# Reading a minibinder interface, substitution by substitution

A tryptophan, the middle one of three in a row, lies in a helix at this site on a transcriptional regulator from Komagataeibacter. Facing it is a 94-residue minibinder.

Target sequence (possibly one domain of the protein): MKTHVLQKAVNFFGSQSGLAKAVGKKQGHVWWWLNKSTRVPVEIALRIEKATRGEISREELRPDLFDGVTVVRPTGQFVQGESGQ

Starting binder: HSFKHLTKKERAFIKKLEKLQKLRNKAYKTANKRQILKLDKLYLRTADIFVEVVDAGDGNGGGDNDDDPKVNALLAALQVRMDAIYADLAAILQ

Predicted complex (target, then binder):
Amino acid sequence: MKTHVLQKAVNFFGSQSGLAKAVGKKQGHVWWWLNKSTRVPVEIALRIEKATRGEISREELRPDLFDGVTVVRPTGQFVQGESGQ
Amino acid sequence: HSFKHLTKKERAFIKKLEKLQKLRNKAYKTANKRQILKLDKLYLRTADIFVEVVDAGDGNGGGDNDDDPKVNALLAALQVRMDAIYADLAAILQ
């Protein structure tokens, strides 16, 4: 029985209902996500990050979508200090 | 505790929803990032359906009557939504 990362968010808000209120859903949504998958929908992950002010991050909740790819940034975006120096 | 008074029909419907959820979870194993985002949208829709079934079971005494026309009409409507999710899942897996 592995610790579900969403359980960390439940603990942060004190209950499944507390987490549900924080993300604009019902307790049954939180129960479904905890019991039927190893992940939370990405939209909900973003709401959790915002509601915890970053203490539980989108990278923690969805490493499949946000894990470490930032080292491959678009060249134009990274040149913000180079071309306008 | 919100799941305590589900009728036989509601419990059977949740088992069908769980089967769909298992197919979706399997699809994540081979999905690219675009497909993952589409699967996440289906995941939101299945969670909504689950909550609607459970909320109907928490109504005033309705959980004891498998022939309640309001429950039957709700489950019929939710079946249409679940069938649409199956179709969308098949499209994602193409």

Nothing here is measured: every structure and every effect on binding is computed. Each design alters the incumbent, the best binder so far, and is compared with it. Substitutions always refer to the binder.

## D40L

In the binder's second helix, Asp40 touches the target's Pro41, hydrogen-bonds to its Val42 backbone and forms a salt bridge with its Arg62. With D40L, would you expect a stronger or weaker binder?

Far weaker, by prediction, so the starting design stays. No reliable binding pose emerges. Leucine resembles aspartate in shape but can make neither polar interaction, which probably removes an anchor.

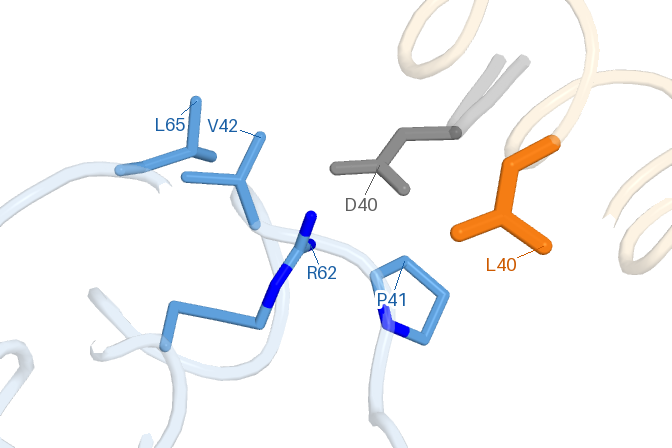
D40L, laid onto the earlier design's pose, is shown near the target's Pro41, Val42, Arg62 and Leu65, with the old side chain gray, the new one orange and target residues blue. Dashes in these pictures mark polar contacts in a single prediction; a bond that most other predictions lack is treated as absent in the text.

## N32S and Y43E

The binder's loop residue Asn32 makes no lasting contact. Its Tyr43, in the second helix, lies against the target's Trp32, Trp33, Ser37 and Arg39 through Pro41, hydrogen-bonding to the Trp33 and Arg39 backbones. Do N32S and Y43E make a better or worse predicted binder?

A better one, and the new incumbent. The binder's Ser32 remains uninvolved, while its Glu43 hydrogen-bonds to target Ser37 and touches target Pro41. Binder Gln21 also gains a bond to that serine, and binder Asn25 reaches target Thr38. A smaller polar residue may let the helices settle closer, though neither substitution is tested alone.

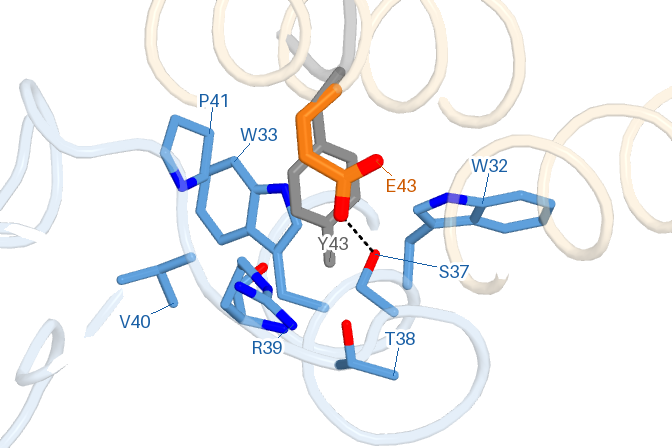
Y43E is shown with the target's Trp32, Trp33, Ser37 and Pro41.

## K33L

The binder's Lys33, early in the second helix, grazes the target's Asp64 and Leu65. Is it true that K33L lowers predicted binding?

No, it is comparable, and the incumbent stays. Leucine merely brushes target Leu65, suggesting that this position is peripheral.

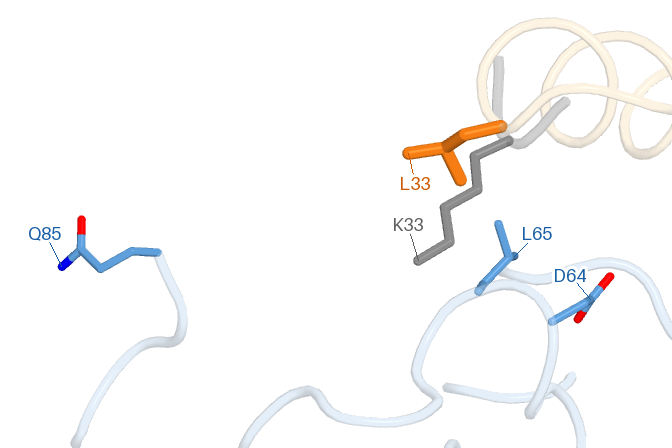
K33L is shown with the target's Asp64 and Leu65.

## A47G

The binder's Ala47, midway along the second helix, rests against the target's His29, Trp32 and Trp33. Does A47G tend to improve or spoil modelled binding?

It seems to do neither, so alanine remains. Glycine only skims target His29 and Trp32, and binder Leu44 loses target Trp33. The methyl group apparently contributes little.

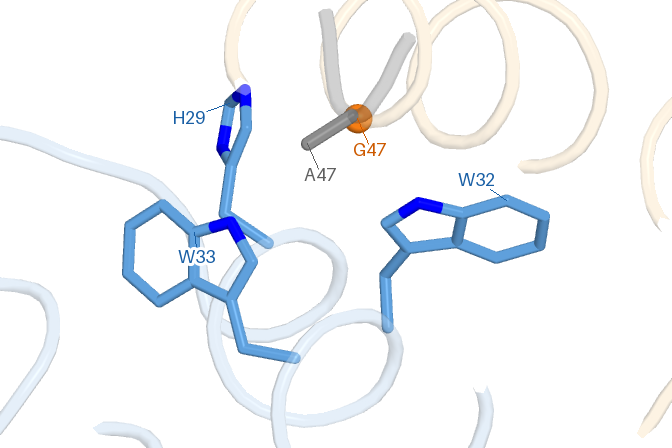
A47G is shown with the target's His29, Trp32 and Trp33.

## A47F and D55K

Binder Ala47 faces those same rings, and Asp55, farther along its helix, forms a salt bridge with target Lys26. With A47F and D55K, would you call the predicted binding stronger or weaker?

Much weaker, and both are dropped. Phenylalanine keeps alanine's partners and adds target Pro41, but binder Lys55 has no stable partner. The binder's Gln21 and Glu43 lose target Ser37, and its Asn25 loses target Thr38. The ring may wedge the surfaces apart, the reversed charge may repel target Lys26, or both.

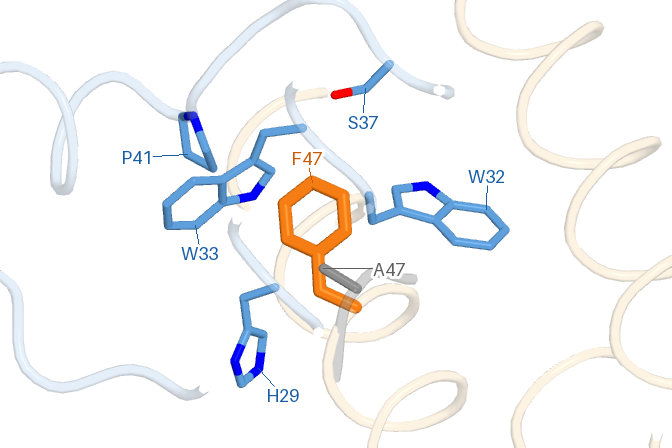
A47F is shown with the target's His29, Trp32, Trp33 and Pro41.

## L44V

In the second helix, the binder's Leu44 leans on target Trp33. Is the binder modelled as better or worse with L44V?

Neither, and leucine stays. Valine touches the target's Pro41 and Glu43 instead, so the shorter hydrophobic side chain seems to find equivalent packing.

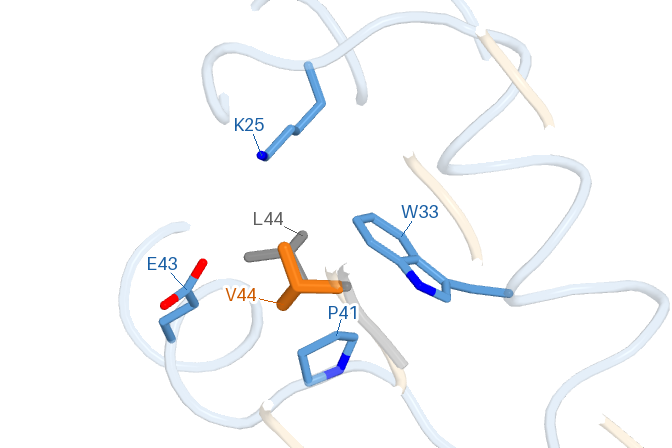
L44V is shown with the target's Trp33, Pro41 and Glu43.

## T46V

The binder's Thr46, also in the second helix, sits against target Trp32. Suppose a colleague expects T46V to bind more poorly: does the prediction agree?

No, it predicts stronger binding, and this design becomes the incumbent. Valine meets the same tryptophan with a methyl in place of a hydroxyl, probably a better match for an aromatic surface. Binder Glu43 now touches target Trp33, which binder Leu44 releases, and binder Gln21 trades a hydrogen bond with target Trp32 for one with the target's Lys36 backbone.

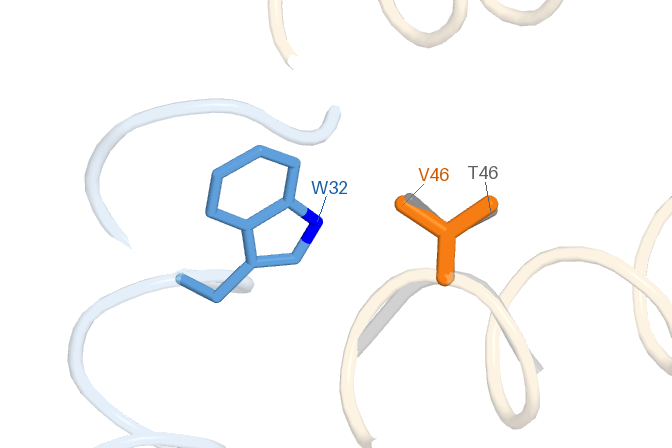
T46V is shown with the target's Trp32.

## Q21L and K33W

In the first helix, binder Gln21 touches the target's Trp32 and Lys36 and hydrogen-bonds to its Lys36 backbone and Ser37. Binder Lys33 grazes target Asp64 and Leu65. Do Q21L and K33W improve or spoil predicted binding?

They spoil it badly and are discarded. Leucine touches the same target residues without hydrogen bonds, and the new tryptophan finds no lasting contact. Binder Asn25 also loses its hold on the target's Lys36 backbone and Thr38. The broken polar network is the likelier cause, although K33W cannot be excluded.

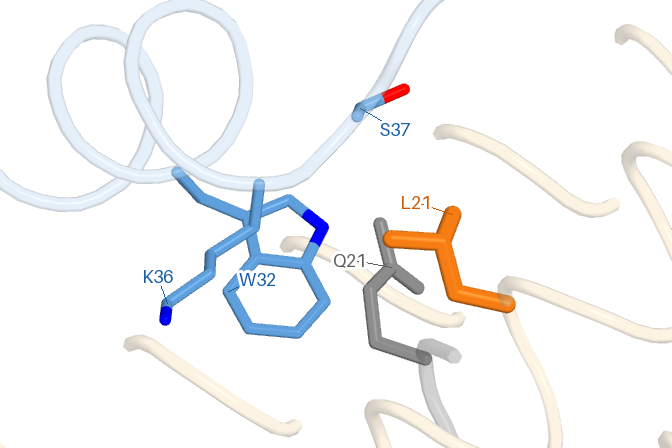
Q21L is shown with the target's Trp32, Lys36 and Ser37.

## Q21E

Binder Gln21 still bonds to the target's Lys36 backbone and Ser37. Would Q21E give a stronger or weaker predicted binder?

Neither, so glutamine remains. Glutamate hydrogen-bonds to target Trp32 and touches target Lys36 and Ser37. Binder Arg24 bonds to that serine as binder Glu43 lets go, and binder Asn25 bonds to the target's Thr38 backbone. The network appears able to rearrange around another polar residue.

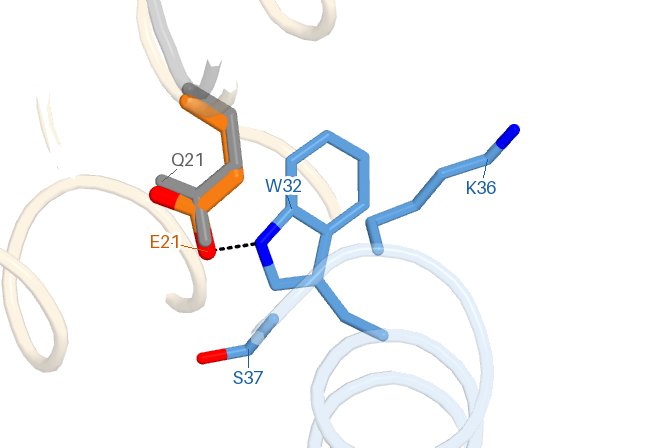
Q21E is shown with the target's Trp32, Lys36 and Ser37.

## F3Y and L44V

The binder's Phe3, in its opening loop, lies on target Trp31, and its Leu44 now meets the target's Pro41 and Glu43. Do F3Y and L44V make the modelled binder better or worse?

It stays comparable, and neither is kept. Tyrosine preserves the aromatic contact and valine retains target Pro41, which seems sufficient.

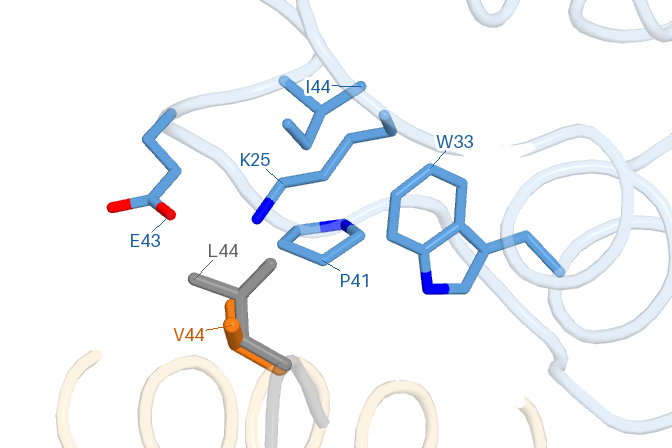
L44V is shown with the target's Pro41, Glu43 and Ile44.

## K33I

Binder Lys33 remains only loosely in touch with target Asp64 and Leu65. Is it true that K33I weakens predicted binding?

No, it is much the same, and lysine stays. Isoleucine does nestle against target Leu65, but an added contact at the rim apparently counts for little.

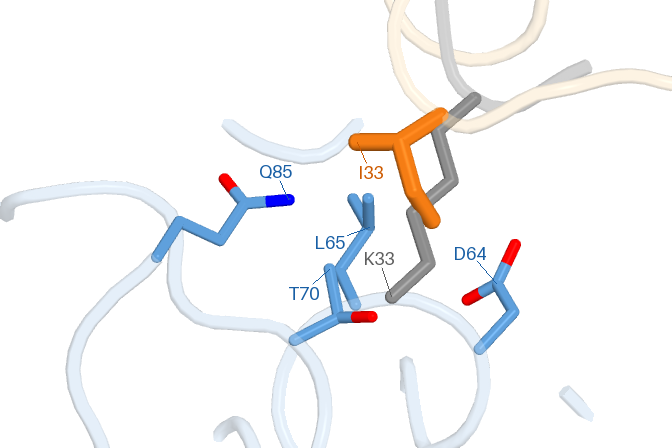
K33I is shown with the target's Asp64 and Leu65.

## E43Y and A47M

Binder Glu43 hydrogen-bonds to the target's Trp33 and Ser37 and touches its Pro41, while binder Ala47 rests on target Trp32 and Trp33. Do E43Y and A47M help or harm predicted binding?

They harm it greatly, and the incumbent stands. Tyrosine scarcely reaches target Trp32, and methionine touches only that residue. The binder's Glu18 and Gln21 lose that tryptophan, although its Asp48 gains a salt bridge with target Lys25. Tyrosine fits beside alanine in the starting design, so crowding by methionine, alone or with tyrosine, is plausible.

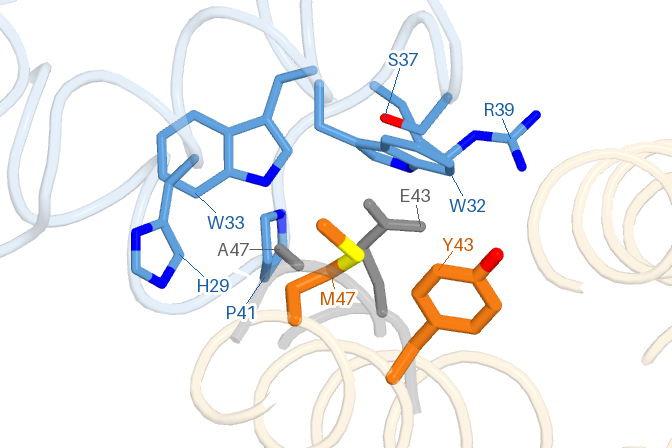
E43Y and A47M are shown with the target's Trp32, Trp33, Ser37 and Pro41.

## L44A

Binder Leu44 covers the target's Pro41 and Glu43. With L44A, would you expect stronger or weaker binding?

Weaker, as computed, so leucine stays. Alanine hardly reaches target Pro41, and binder Gln21 swaps its bond to the target's Lys36 backbone for one to target Trp32. Since valine is tolerated, the position seems to need a minimum of hydrophobic bulk.

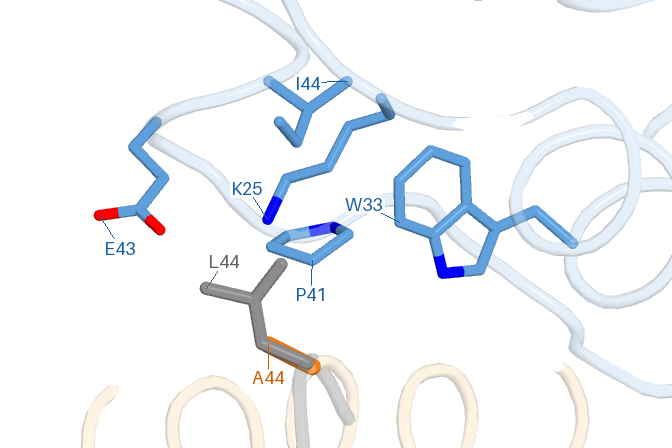
L44A is shown with the target's Pro41, Glu43 and Ile44.

## F3Y and L17M

Binder Phe3 touches target Trp31, and binder Leu17, in the first helix, touches target Trp32. Do F3Y and L17M yield a better or worse predicted binder?

Neither, and the incumbent stays. Both replacements keep their partners, though binder Glu18 slips off target Trp32. Similar side chains seem to cover these rings equally well.

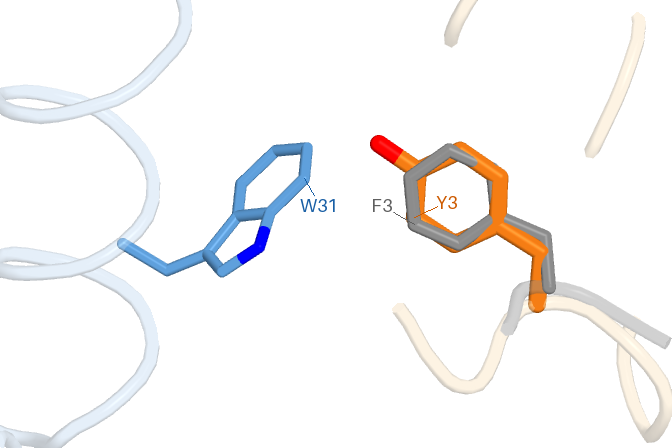
F3Y is shown with the target's Trp31.

## E18Q

The binder's Glu18, in the first helix, touches target Trp32 and forms a salt bridge with target Lys36. Would a colleague be right to expect poorer binding from E18Q?

No, predicted binding is comparable, and glutamate remains. Glutamine touches both residues without the salt bridge, which perhaps matters little because water competes for it.

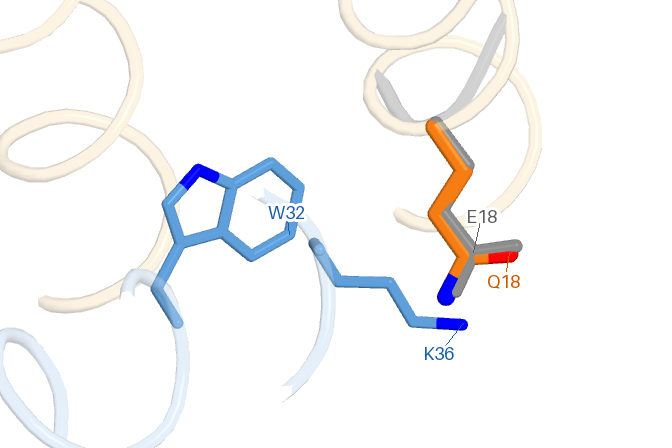
E18Q is shown with the target's Trp32 and Lys36.

## L37M and L44I

In the second helix, binder Leu37 meets target Leu65, and binder Leu44 meets target Pro41 and Glu43. Do L37M and L44I improve or spoil modelled binding?

They seem to do neither and are not kept. Methionine makes only slight contact with target Leu65, while isoleucine retains both partners, again suggesting that bulk matters more than exact shape at binder position 44.

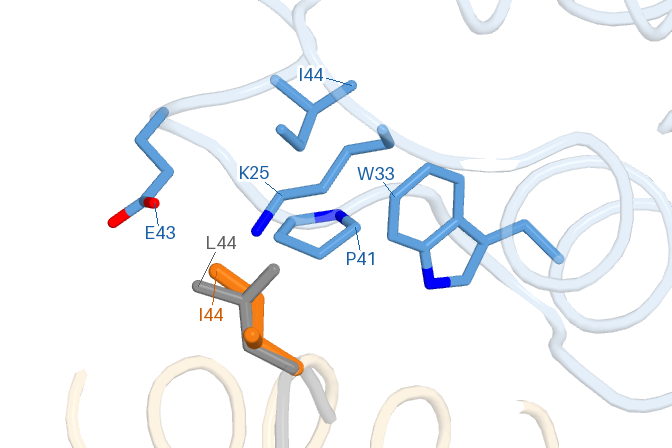
L44I is shown with the target's Pro41, Glu43 and Ile44.

## V46Y and F50I

Binder Val46 rests on target Trp32, and binder Phe50, a turn later, spans the target's Gly28, Trp31 and Trp32. With V46Y and F50I, is predicted binding stronger or weaker?

Far weaker, and both are dropped. Each new residue touches only target Trp32. Binder Leu17 loses that tryptophan, binder Glu43 stops packing against target Trp33, and binder Gln21 loses its backbone bond to target Lys36. Tyrosine may crowd the site while isoleucine leaves a gap, but their effects cannot be separated.

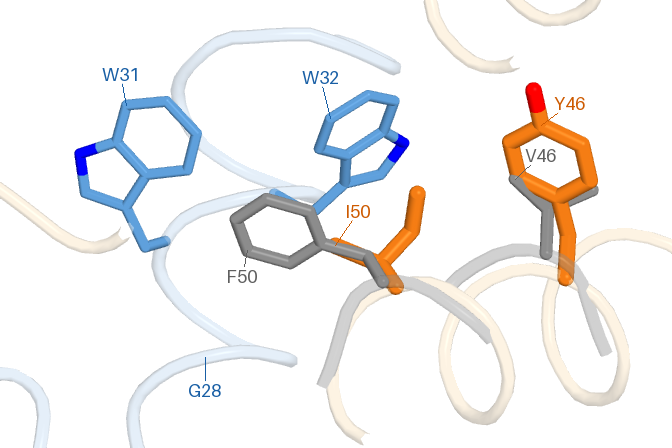
V46Y and F50I are shown with the target's Gly28, Trp31 and Trp32.

## The overall best design

The last incumbent carries N32S, Y43E and T46V. It is predicted to bind far better than the start, with a confidently modelled interface.

Final binder: HSFKHLTKKERAFIKKLEKLQKLRNKAYKTASKRQILKLDKLELRVADIFVEVVDAGDGNGGGDNDDDPKVNALLAALQVRMDAIYADLAAILQ

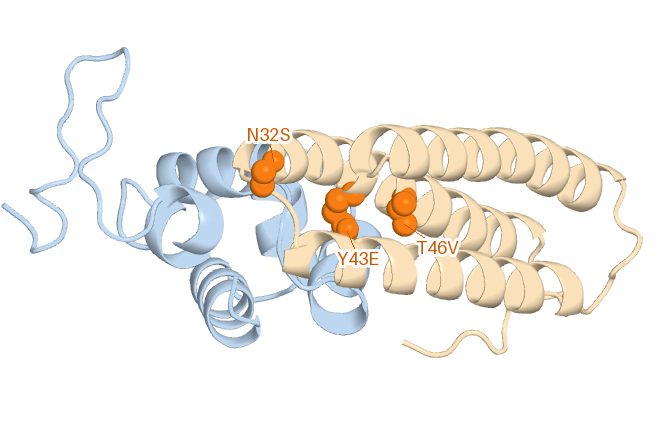
The whole final complex is shown with the target pale blue, the binder pale orange and the side chains that differ from the start as orange spheres.

## What this target wants

The predictions favor hydrophobic cover for the target's tryptophans: on the binder, valine over threonine at 46, an aromatic ring at 3, and leucine or methionine at 17. Phenylalanine at 50 and a small residue at 47 look safest, though the evidence against alternatives comes from paired substitutions. Binder position 44 needs leucine, isoleucine or valine against target Pro41.

They also favor polar partners nearby: binder Asp40 for the target's Arg62 and Val42 backbone, glutamine or glutamate at 21 beside target Lys36 and Ser37, and probably glutamate at 43. Binder position 33 and the charge at 18 appear to matter little.

The clearest things to avoid in the binder are leucine at 40 and alanine at 44. With less certainty, the predictions also disfavor bulky residues at 46 or 47, a nonpolar residue at 21, and a positive charge at 55 facing target Lys26.